The starting design is a 64-residue minibinder that lies across strands and loops of the flagellar hook assembly protein FlgD from Pannonibacter.

Target sequence: MSANVASVISSSGLGYLGQTVEAYGNTNTLTDGSATWGYTLDQSAESVTISIYDESGTKVWSGEGGTEAGSHSFTWDGTTTSGTQLEDGGVYTISISATDSSGSEIDGTTTVKGTVTGVDTSGTSSVLKIGGASVLVSNVISIG

Starting binder: HRKKYYIFFKSKEDFEKLYKYAELIKYEEDDIITFYVLKDKDGWIWRVFGDKKGNPFFPAFKEN

Co-folded model of the target and the binder:
């Protein structure tokens, strides 16, 4: 067993506390006036629409996103399309619609970025808490 | 005092198991997403986003 046994324990999630992570997922929390997602496009798009939904399923914001193939970062300032500022602590789900010049859907993935505020080890896979939102440890793709 | 539990469906079939036995409280969709509010037999309320092909997004959550 290497001297990284504590690092193996952190793969169960405990070492992530206080760290900023990026993980596959759609749902993040509004913290200090913003929420950050990533999305990756398998090819360049003609059009990208970003939509943000609240926990009730209501679309609260929609706008255009970057269209180049590869990875993108999107930071939402917590304002609705009508201009209303939403409160910190809310949990929001992103959807990315990317289409080519023919209107055909372009595949991609989404991530959430945030600072781990808690760890839940009670399940078969550990869950990292990012404020009111959660991600699986197994879905973490980067730290820092 | 009220807790939220985040649930990560491993597959469409895992979501379908919940859907088969839960009471559908609310269903909404647009051209991109689906959204379900389900009540299970123990009284928990589930909120589940998904794509238009029946695949749930990660995570869903439930609370009582």
């Amino acid at each position: 067993m290497s001297a990284n046994v504590a690092s193996v324990i952190s793969s169960s999630g405990l070492g992530y506390l206080g760290q900023t992570v990026e993980a596959y997922g759609n749902t993040n929390t509004l913290t200090d006036g913003s929420a950050t997602w990533g999305y990756t496009l398998d090819q360049s798009a003609e059009s990208v629409t970003i939509s943000i939904y609240d926990e009730s399923g209501t679309k609260v914001w929609s706008g255009e996103g970057g269209t180049e193939a590869g990875s993108h970062s999107f930071t939402w300032d917590g304002t609705t399309t009508s201009g209303t500022q939403l409160e910190d602590g809310g949990v929001y789900t992103i959807s990315i619609s990317a289409t080519d010049s023919s209107g055909s859907e372009i595949d991609g993935t989404t991530t959430v970025k945030g600072t781990v505020t808690g760890v839940d080890t009670s399940g078969t896979s550990s869950v990292l808490k990012i404020g009111g939102a959660s991600v699986l440890v197994s879905n973490v793709i980067s730290i820092g | 005092h009220r807790k939220k539990y985040y649930i990560f469906f491993k597959s469409k079939e895992d979501f379908e198991k919940l859907y088969k036995y839960a009471e559908l409280i609310k269903y909404e969709e647009d051209d991109i997403i689906t959204f379900y509010v389900l009540k299970d037999k123990d009284g928990w309320i589930w909120r589940v986003f998904g794509d238009k092909k029946g695949n749930p997004f990660f995570p869903a959550f439930k609370e009582n």

The binder's Ile33, Phe35 and Phe49 cover a patch formed by target Tyr53, Ser56, Gly57 and Thr93, while its Asp30 and Lys26 add polar contacts. Binder Phe57 rests on target Asn26 and Thr93, and binder Phe8 sits on a second patch, target Val127 and Ser134 to Leu136. All structures and binding effects here are model predictions, so experiments might show something different. Each variant makes swaps in the baseline, the best binder so far.

## Variant 1: positions 8 and 58

What happens with Phe8→Leu and Phe58→Leu?

Predicted binding is weaker. In the baseline, Phe8 fills the patch around target Val135, and Phe58 shares a backbone hydrogen bond with target Asn26. The variant cannot be placed reliably. Leucine may cover too little surface, but neither loop swap can be singled out.

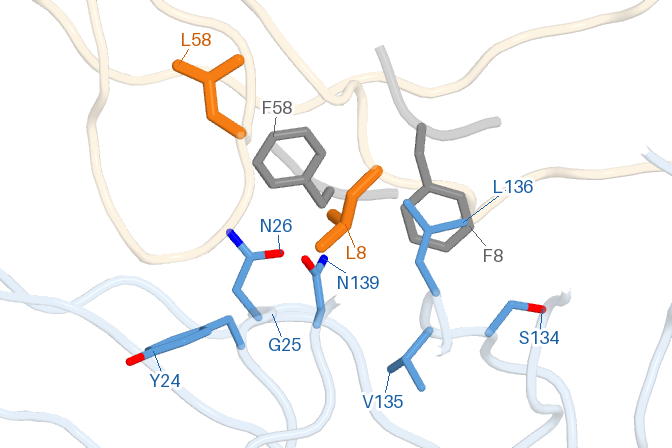
Phe8→Leu and Phe58→Leu near target Asn26, Val135 and Leu136, with old side chains gray, new ones orange and target residues blue. In every panel, a dashed line is a polar contact in that particular model; some don't hold up in repeat predictions, and the text doesn't count them.

## Variant 2: positions 35 and 57

How do Phe35→Leu and Phe57→Thr fare?

The predicted effect is strongly negative. Phe35, on the binder's second strand, lies over target Ser56 and Gly57, while the loop residue Phe57 meets target Asn26 and Thr93. Both replacements are smaller and lack a flat face, which may be why no clear binding arrangement emerges.

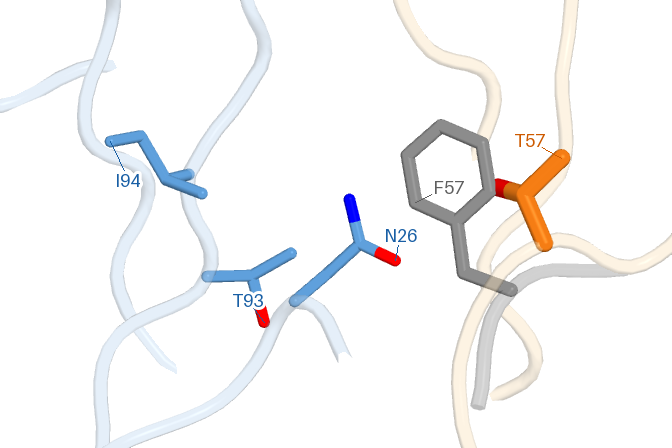
Phe57→Thr, overlaid on the baseline pose, near target Asn26, Thr93 and Ile94.

## Variant 3: positions 28 and 49

What follows from Glu28→Asn and Phe49→Asn?

The pair is expected to reduce affinity sharply. Glu28 only grazes the target, whereas Phe49, on the third strand, presses against target Tyr53, Gly57 and Thr93. The new pose is uncertain, but trading that ring for a small polar amide seems the likelier cause.

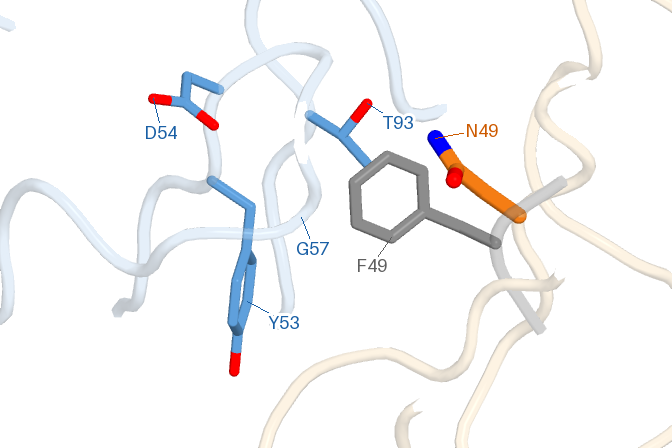
Phe49→Asn, overlaid on the baseline pose, beside target Tyr53, Gly57 and Thr93.

## Variant 4: positions 33 and 57

What about Ile33→Leu with Phe57→Thr?

The predicted effect is negative. One swap reshapes the loop side chain resting on target Tyr53, the other removes the ring beside target Thr93, and no dependable pose results. Both variants with Thr57 lose ground, which casts suspicion on it without isolating it.

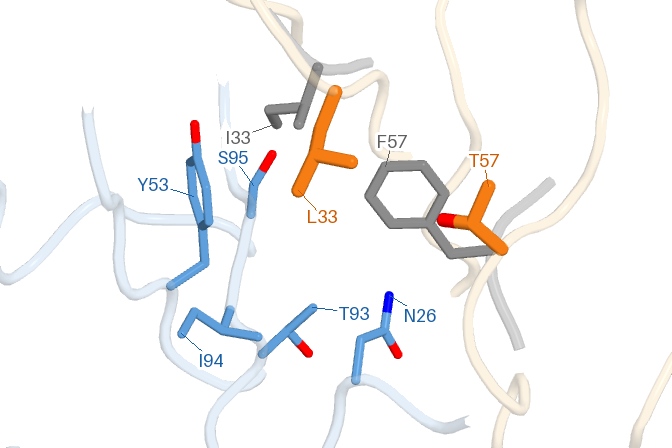
Ile33→Leu and Phe57→Thr near target Asn26, Tyr53 and Thr93.

## Variant 5: positions 26 and 35

How does the binder respond to Lys26→Asn and Phe35→Asp?

Predicted binding is much weaker. Lys26, on the first strand, hydrogen-bonds to the backbone of target Ser56, a residue that binder Phe35 also covers. The variant's placement is unresolved. Asparagine may be too short for that bond, and aspartate would put a charge where a ring fits.

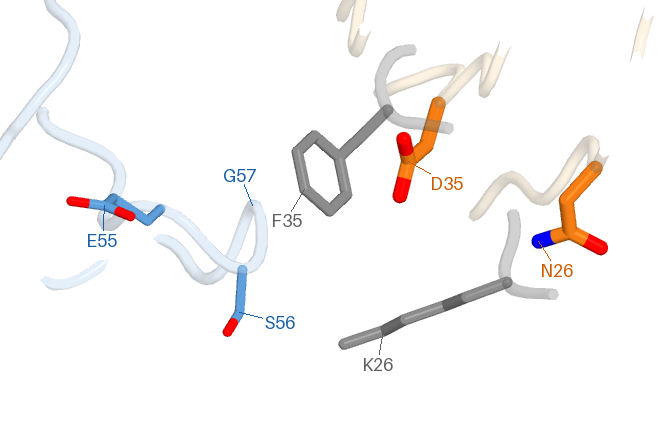
Lys26→Asn and Phe35→Asp beside target Glu55, Ser56 and Gly57.

## Variant 6: positions 32 and 47

What do Ile32→Phe and Arg47→Lys bring?

They are expected to enhance affinity, and both enter the baseline. The loop residue Ile32 rests on target Ser97, while Phe32 also reaches target Thr49. Either side chain at strand position 47 only brushes target Glu55. The broader ring is the plausible source of the gain, which comes even as binder Phe8 loses contact with target Val127.

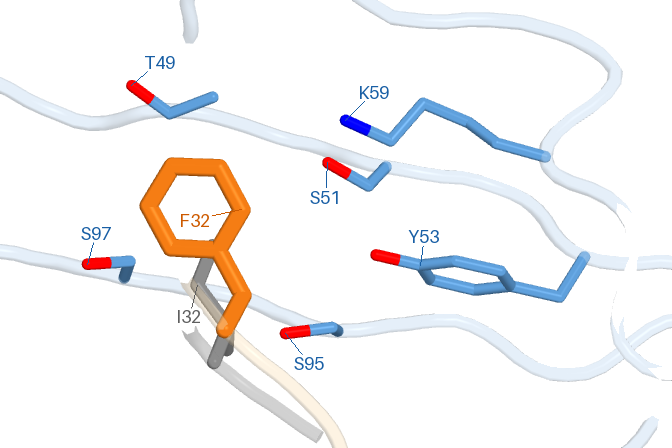
Ile32→Phe near target Thr49, Tyr53 and Ser97.

## Variant 7: positions 7 and 56

What is the effect of Ile7→Asp and Pro56→Ile?

Predicted binding is stronger, so both swaps are kept. Neither loop position touches the target consistently, before or after. Meanwhile, binder Phe58 gives up its packing against target Tyr24 and Gly25 and its backbone bond to target Asn26. The contacts do not explain this gain.

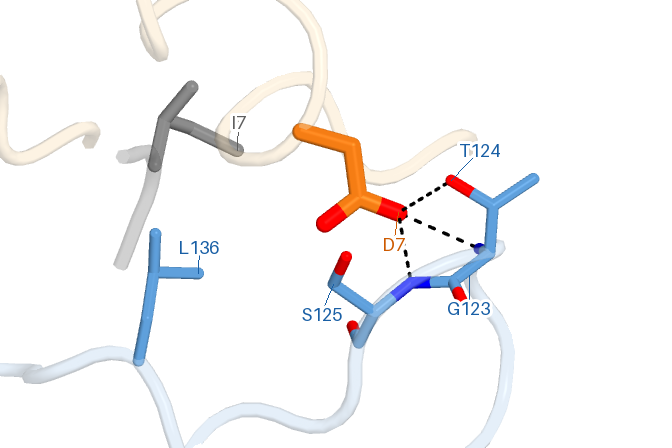
Ile7→Asp near target Gly123, Thr124 and Ser125, with the old binder overlaid on the new pose.

## Variant 8: positions 9 and 11

How do Phe9→Ile and Ser11→Thr turn out?

The predicted effect is positive, and both carry forward. These loop positions have no lasting target contact in either form, but packing appears elsewhere: binder Phe8, Phe57 and Pro59 pick up target Ser125, Ser95 and Leu136, respectively. The swaps may act indirectly, by changing how the loops settle.

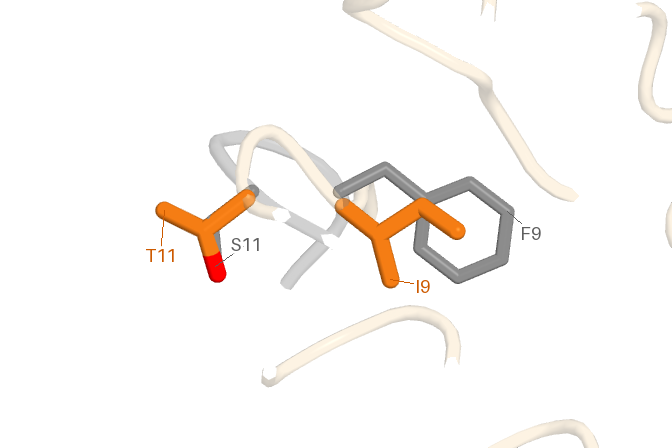
Phe9→Ile and Ser11→Thr, with no target residue near enough to show.

## Variant 9: positions 58 and 61

What happens with Phe58→Tyr and Phe61→Ile?

This pair is expected to reduce affinity. Phe61, originally beside target Glu55, by now covers target Val127, Ser134, Val135 and Leu136, and Ile61 only skims that patch. Tyr58 meets target Leu136 and Asn139, where Phe58 hardly reached target Gly25. The added contact apparently cannot make up for the lost hydrophobic cover.

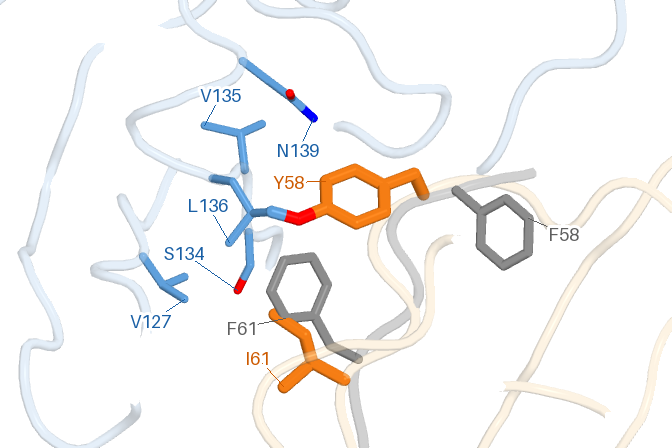
Phe58→Tyr and Phe61→Ile near target Val127, Leu136 and Asn139.

## Variant 10: positions 32 and 47

What comes of Phe32→Asp and Lys47→Arg?

Predicted binding weakens. Asp32 exchanges the ring's packing on target Thr49 and Ser97 for a salt bridge to target Lys59, and Arg47 gains a hydrogen bond to the backbone of target Glu55. Polar contacts must compete with water, so these may be worth less than the packing lost.

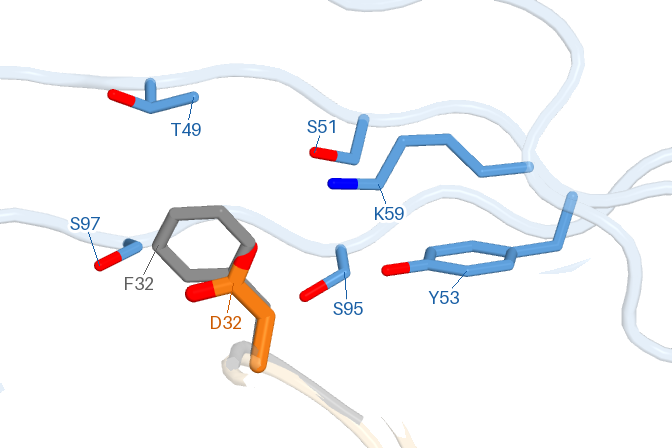
Phe32→Asp near target Thr49, Lys59 and Ser97.

## Variant 11: positions 3 and 61

How do Lys3→Trp and Phe61→Asn compare with the baseline?

Their predicted effect is negative. Lys3 lightly touches target Ser122 and Gly123, and Phe61 covers the patch around target Val135, but neither replacement holds any contact. Binder Phe8 and Phe57 also lose packing, though binder Pro59 gains target Ser134. As with isoleucine, the result suggests that position 61 benefits from a large ring.

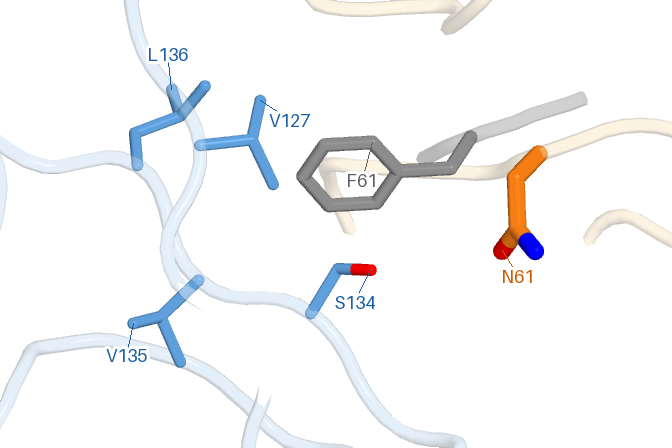
Phe61→Asn beside target Val127, Ser134, Val135 and Leu136.

## Variant 12: positions 35 and 49

What about Phe35→Leu together with Phe49→Leu?

Expected affinity falls steeply. The two strand rings meet over target Gly57 and also cover target Tyr53, Ser56 and Thr93. With leucines, the model finds no convincing fit. Glycine leaves its backbone open to a flat ring, so hydrophobicity alone may not be enough here.

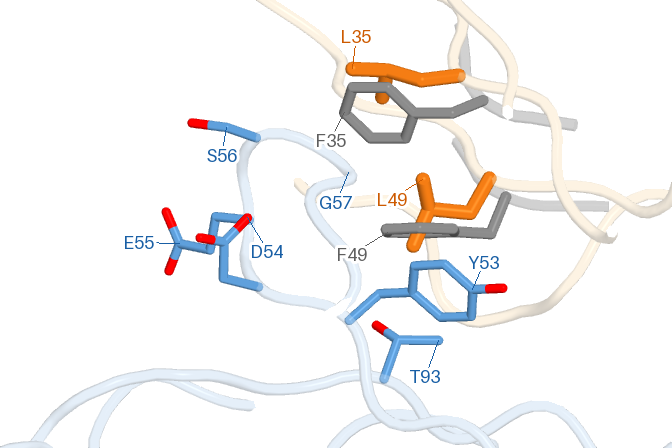
Phe35→Leu and Phe49→Leu around target Tyr53, Ser56, Gly57 and Thr93.

## Variant 13: positions 32 and 36

What do Phe32→Asp and Tyr36→Ser do?

Predicted binding is far weaker. Asp32 loses the packing on target Thr49 and Ser97, and this time only grazes target Lys59 and nearby residues. Strand position 36 makes no stable target contact either way. The steeper drop than in variant 10 might reflect the absent polar bonds or a role for Tyr36 in the binder's fold.

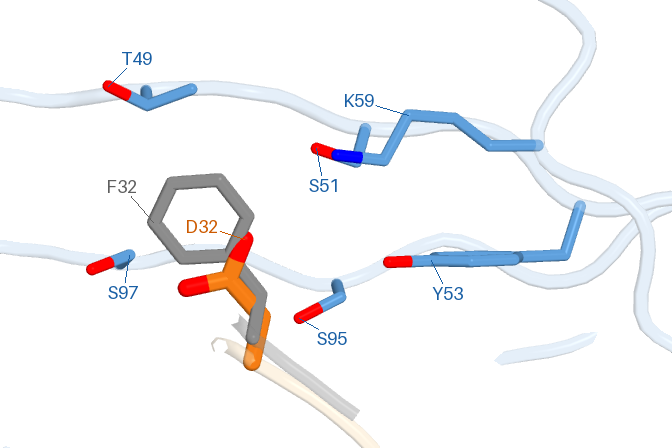
Phe32→Asp among target Ser51, Tyr53, Lys59 and Ser97.

## Variant 14: positions 6 and 33

How do Tyr6→Phe and Ile33→Arg fare?

The predicted effect is strongly negative. In the baseline, the loop residue Tyr6 now lies against target Asp120 and Lys129, and Ile33 against target Tyr53. Without a trustworthy pose for the variant, the cause is unclear, though a long charged side chain at 33 is a bigger change than a missing hydroxyl at 6.

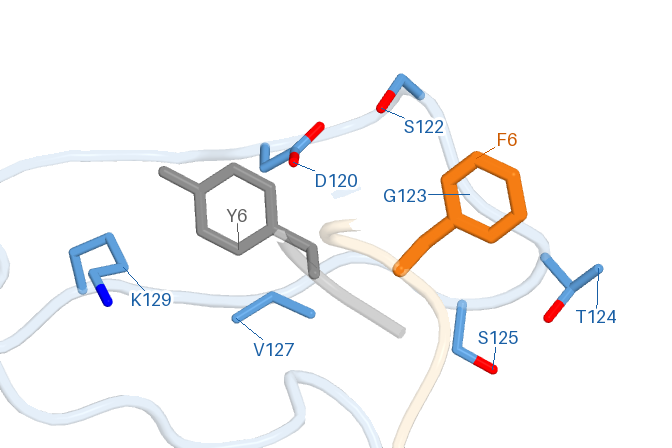
Tyr6→Phe, overlaid on the baseline pose, near target Asp120, Val127 and Lys129.

## Variant 15: positions 35 and 53

What follows from Phe35→Arg and Lys53→Glu?

They are expected to reduce affinity greatly. Phe35 covers target Ser56 and Gly57, and the loop residue Lys53 forms salt bridges with target Glu105 and Asp107. The variant has no well-defined placement. Glutamate would probably repel those acids, compounding the loss of the ring.

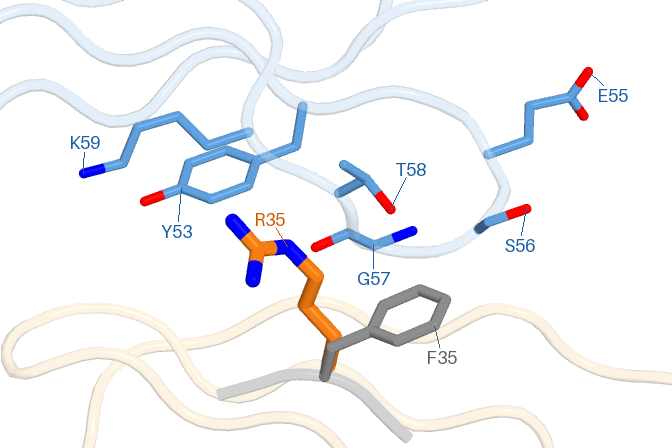
Phe35→Arg, overlaid on the baseline pose, near target Tyr53, Ser56 and Gly57.

## Variant 16: positions 30 and 57

What is the result of Asp30→Glu and Phe57→Leu?

Predicted binding becomes much weaker. From its loop, Asp30 packs against and hydrogen-bonds to target Tyr53 and pairs with target Lys59, while Phe57 spans target Asn26, Thr93 and Ser95. The new complex is too uncertain to read. Since the swaps preserve charge and hydrophobic character, length or shape seems to matter at one or both sites.

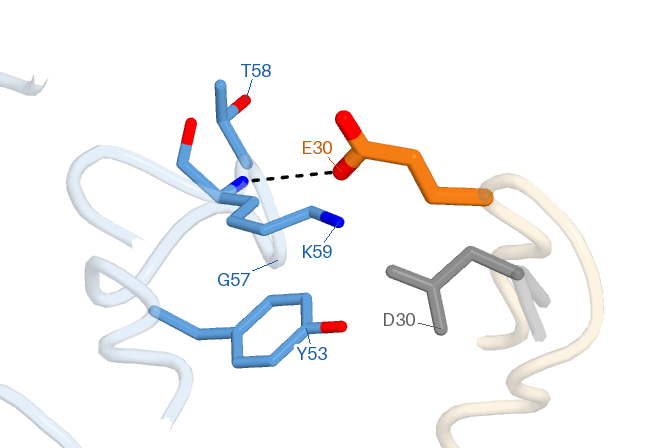
Asp30→Glu beside target Tyr53 and Lys59.

## Variant 17: positions 57 and 58

How does the binder respond to Phe57→Met and Phe58→Arg?

The predicted effect is negative. Met57 keeps target Ser95 but lets go of target Asn26 and Thr93. Arg58, replacing a ring with little contact, lies along target Asn26 and Thr27 and hydrogen-bonds to the latter. Binder Lys53 also loses its bridge to target Asp107, and the losses seem to outweigh the gains.

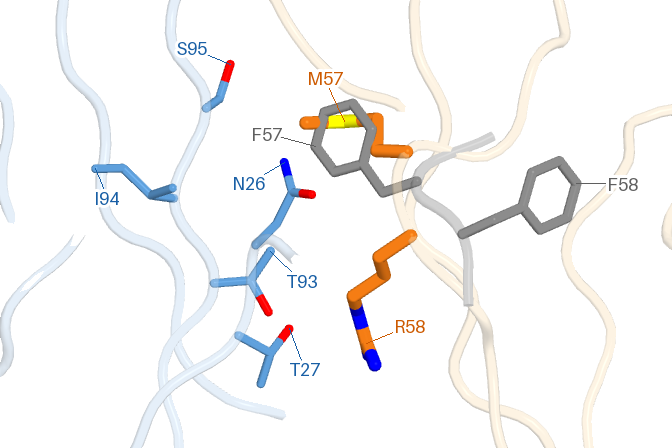
Phe57→Met and Phe58→Arg near target Asn26, Thr27, Thr93 and Ser95.

## Variant 18: positions 6 and 28

What happens with Tyr6→Ile and Glu28→Arg?

Predicted binding is essentially unchanged, and the baseline stays. Ile6 loses the tyrosine's contacts with target Asp120 and Lys129, and binder Lys53 parts from target Asp107. Where Glu28 only brushed target Gly57, Arg28 packs against it and target Thr58, hydrogen-bonding to the threonine. These changes may roughly cancel.

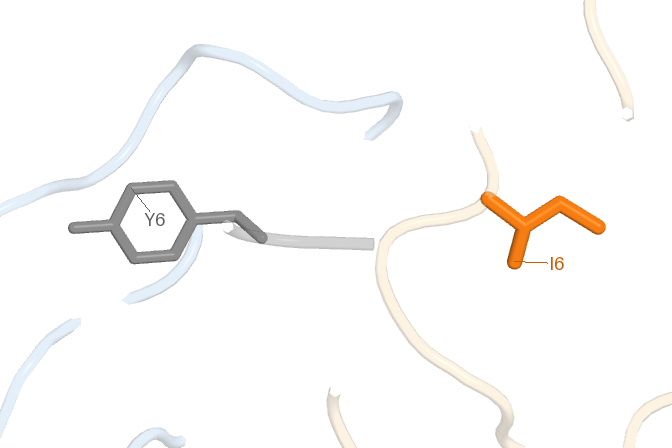
Tyr6→Ile, with the old binder overlaid on the new pose and no target residue near enough to show.

## The resulting design

The best design is variant 8, with far stronger predicted binding than the start. It carries Ile7→Asp, Phe9→Ile, Ser11→Thr, Ile32→Phe, Arg47→Lys and Pro56→Ile.

Final binder: HRKKYYDFIKTKEDFEKLYKYAELIKYEEDDFITFYVLKDKDGWIWKVFGDKKGNIFFPAFKEN

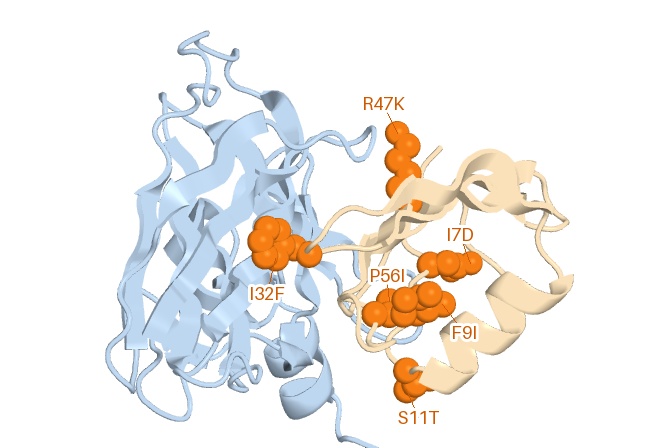
The final complex, with the target pale blue, the binder pale orange and side chains that differ from the start as orange spheres.

What does this target want from a binder?

The predictions favor broad aromatic side chains over the target's small and hydrophobic residues. Binder Phe35 and Phe49 cover the region around target Gly57, and every variant replacing either fares far worse. Binder Phe32 suits target Thr49 and Ser97, Phe57 suits target Asn26, Thr93 and Ser95, and Phe61, helped by Phe8 and Pro59, covers the patch around target Leu136.

Around these rings, the predictions favor keeping a short acid at binder position 30 for target Tyr53 and Lys59, isoleucine at 33, lysine at 26 for the backbone of target Ser56, and a positive charge at 53 facing target Glu105 and Asp107. Loop positions without direct contact are also worth varying. Because the swaps come in pairs, each single-position preference remains an inference.

The changes to avoid are those that replace the main rings with smaller, polar or charged side chains. In these predictions, even a new salt bridge or hydrogen bond does not repay that loss.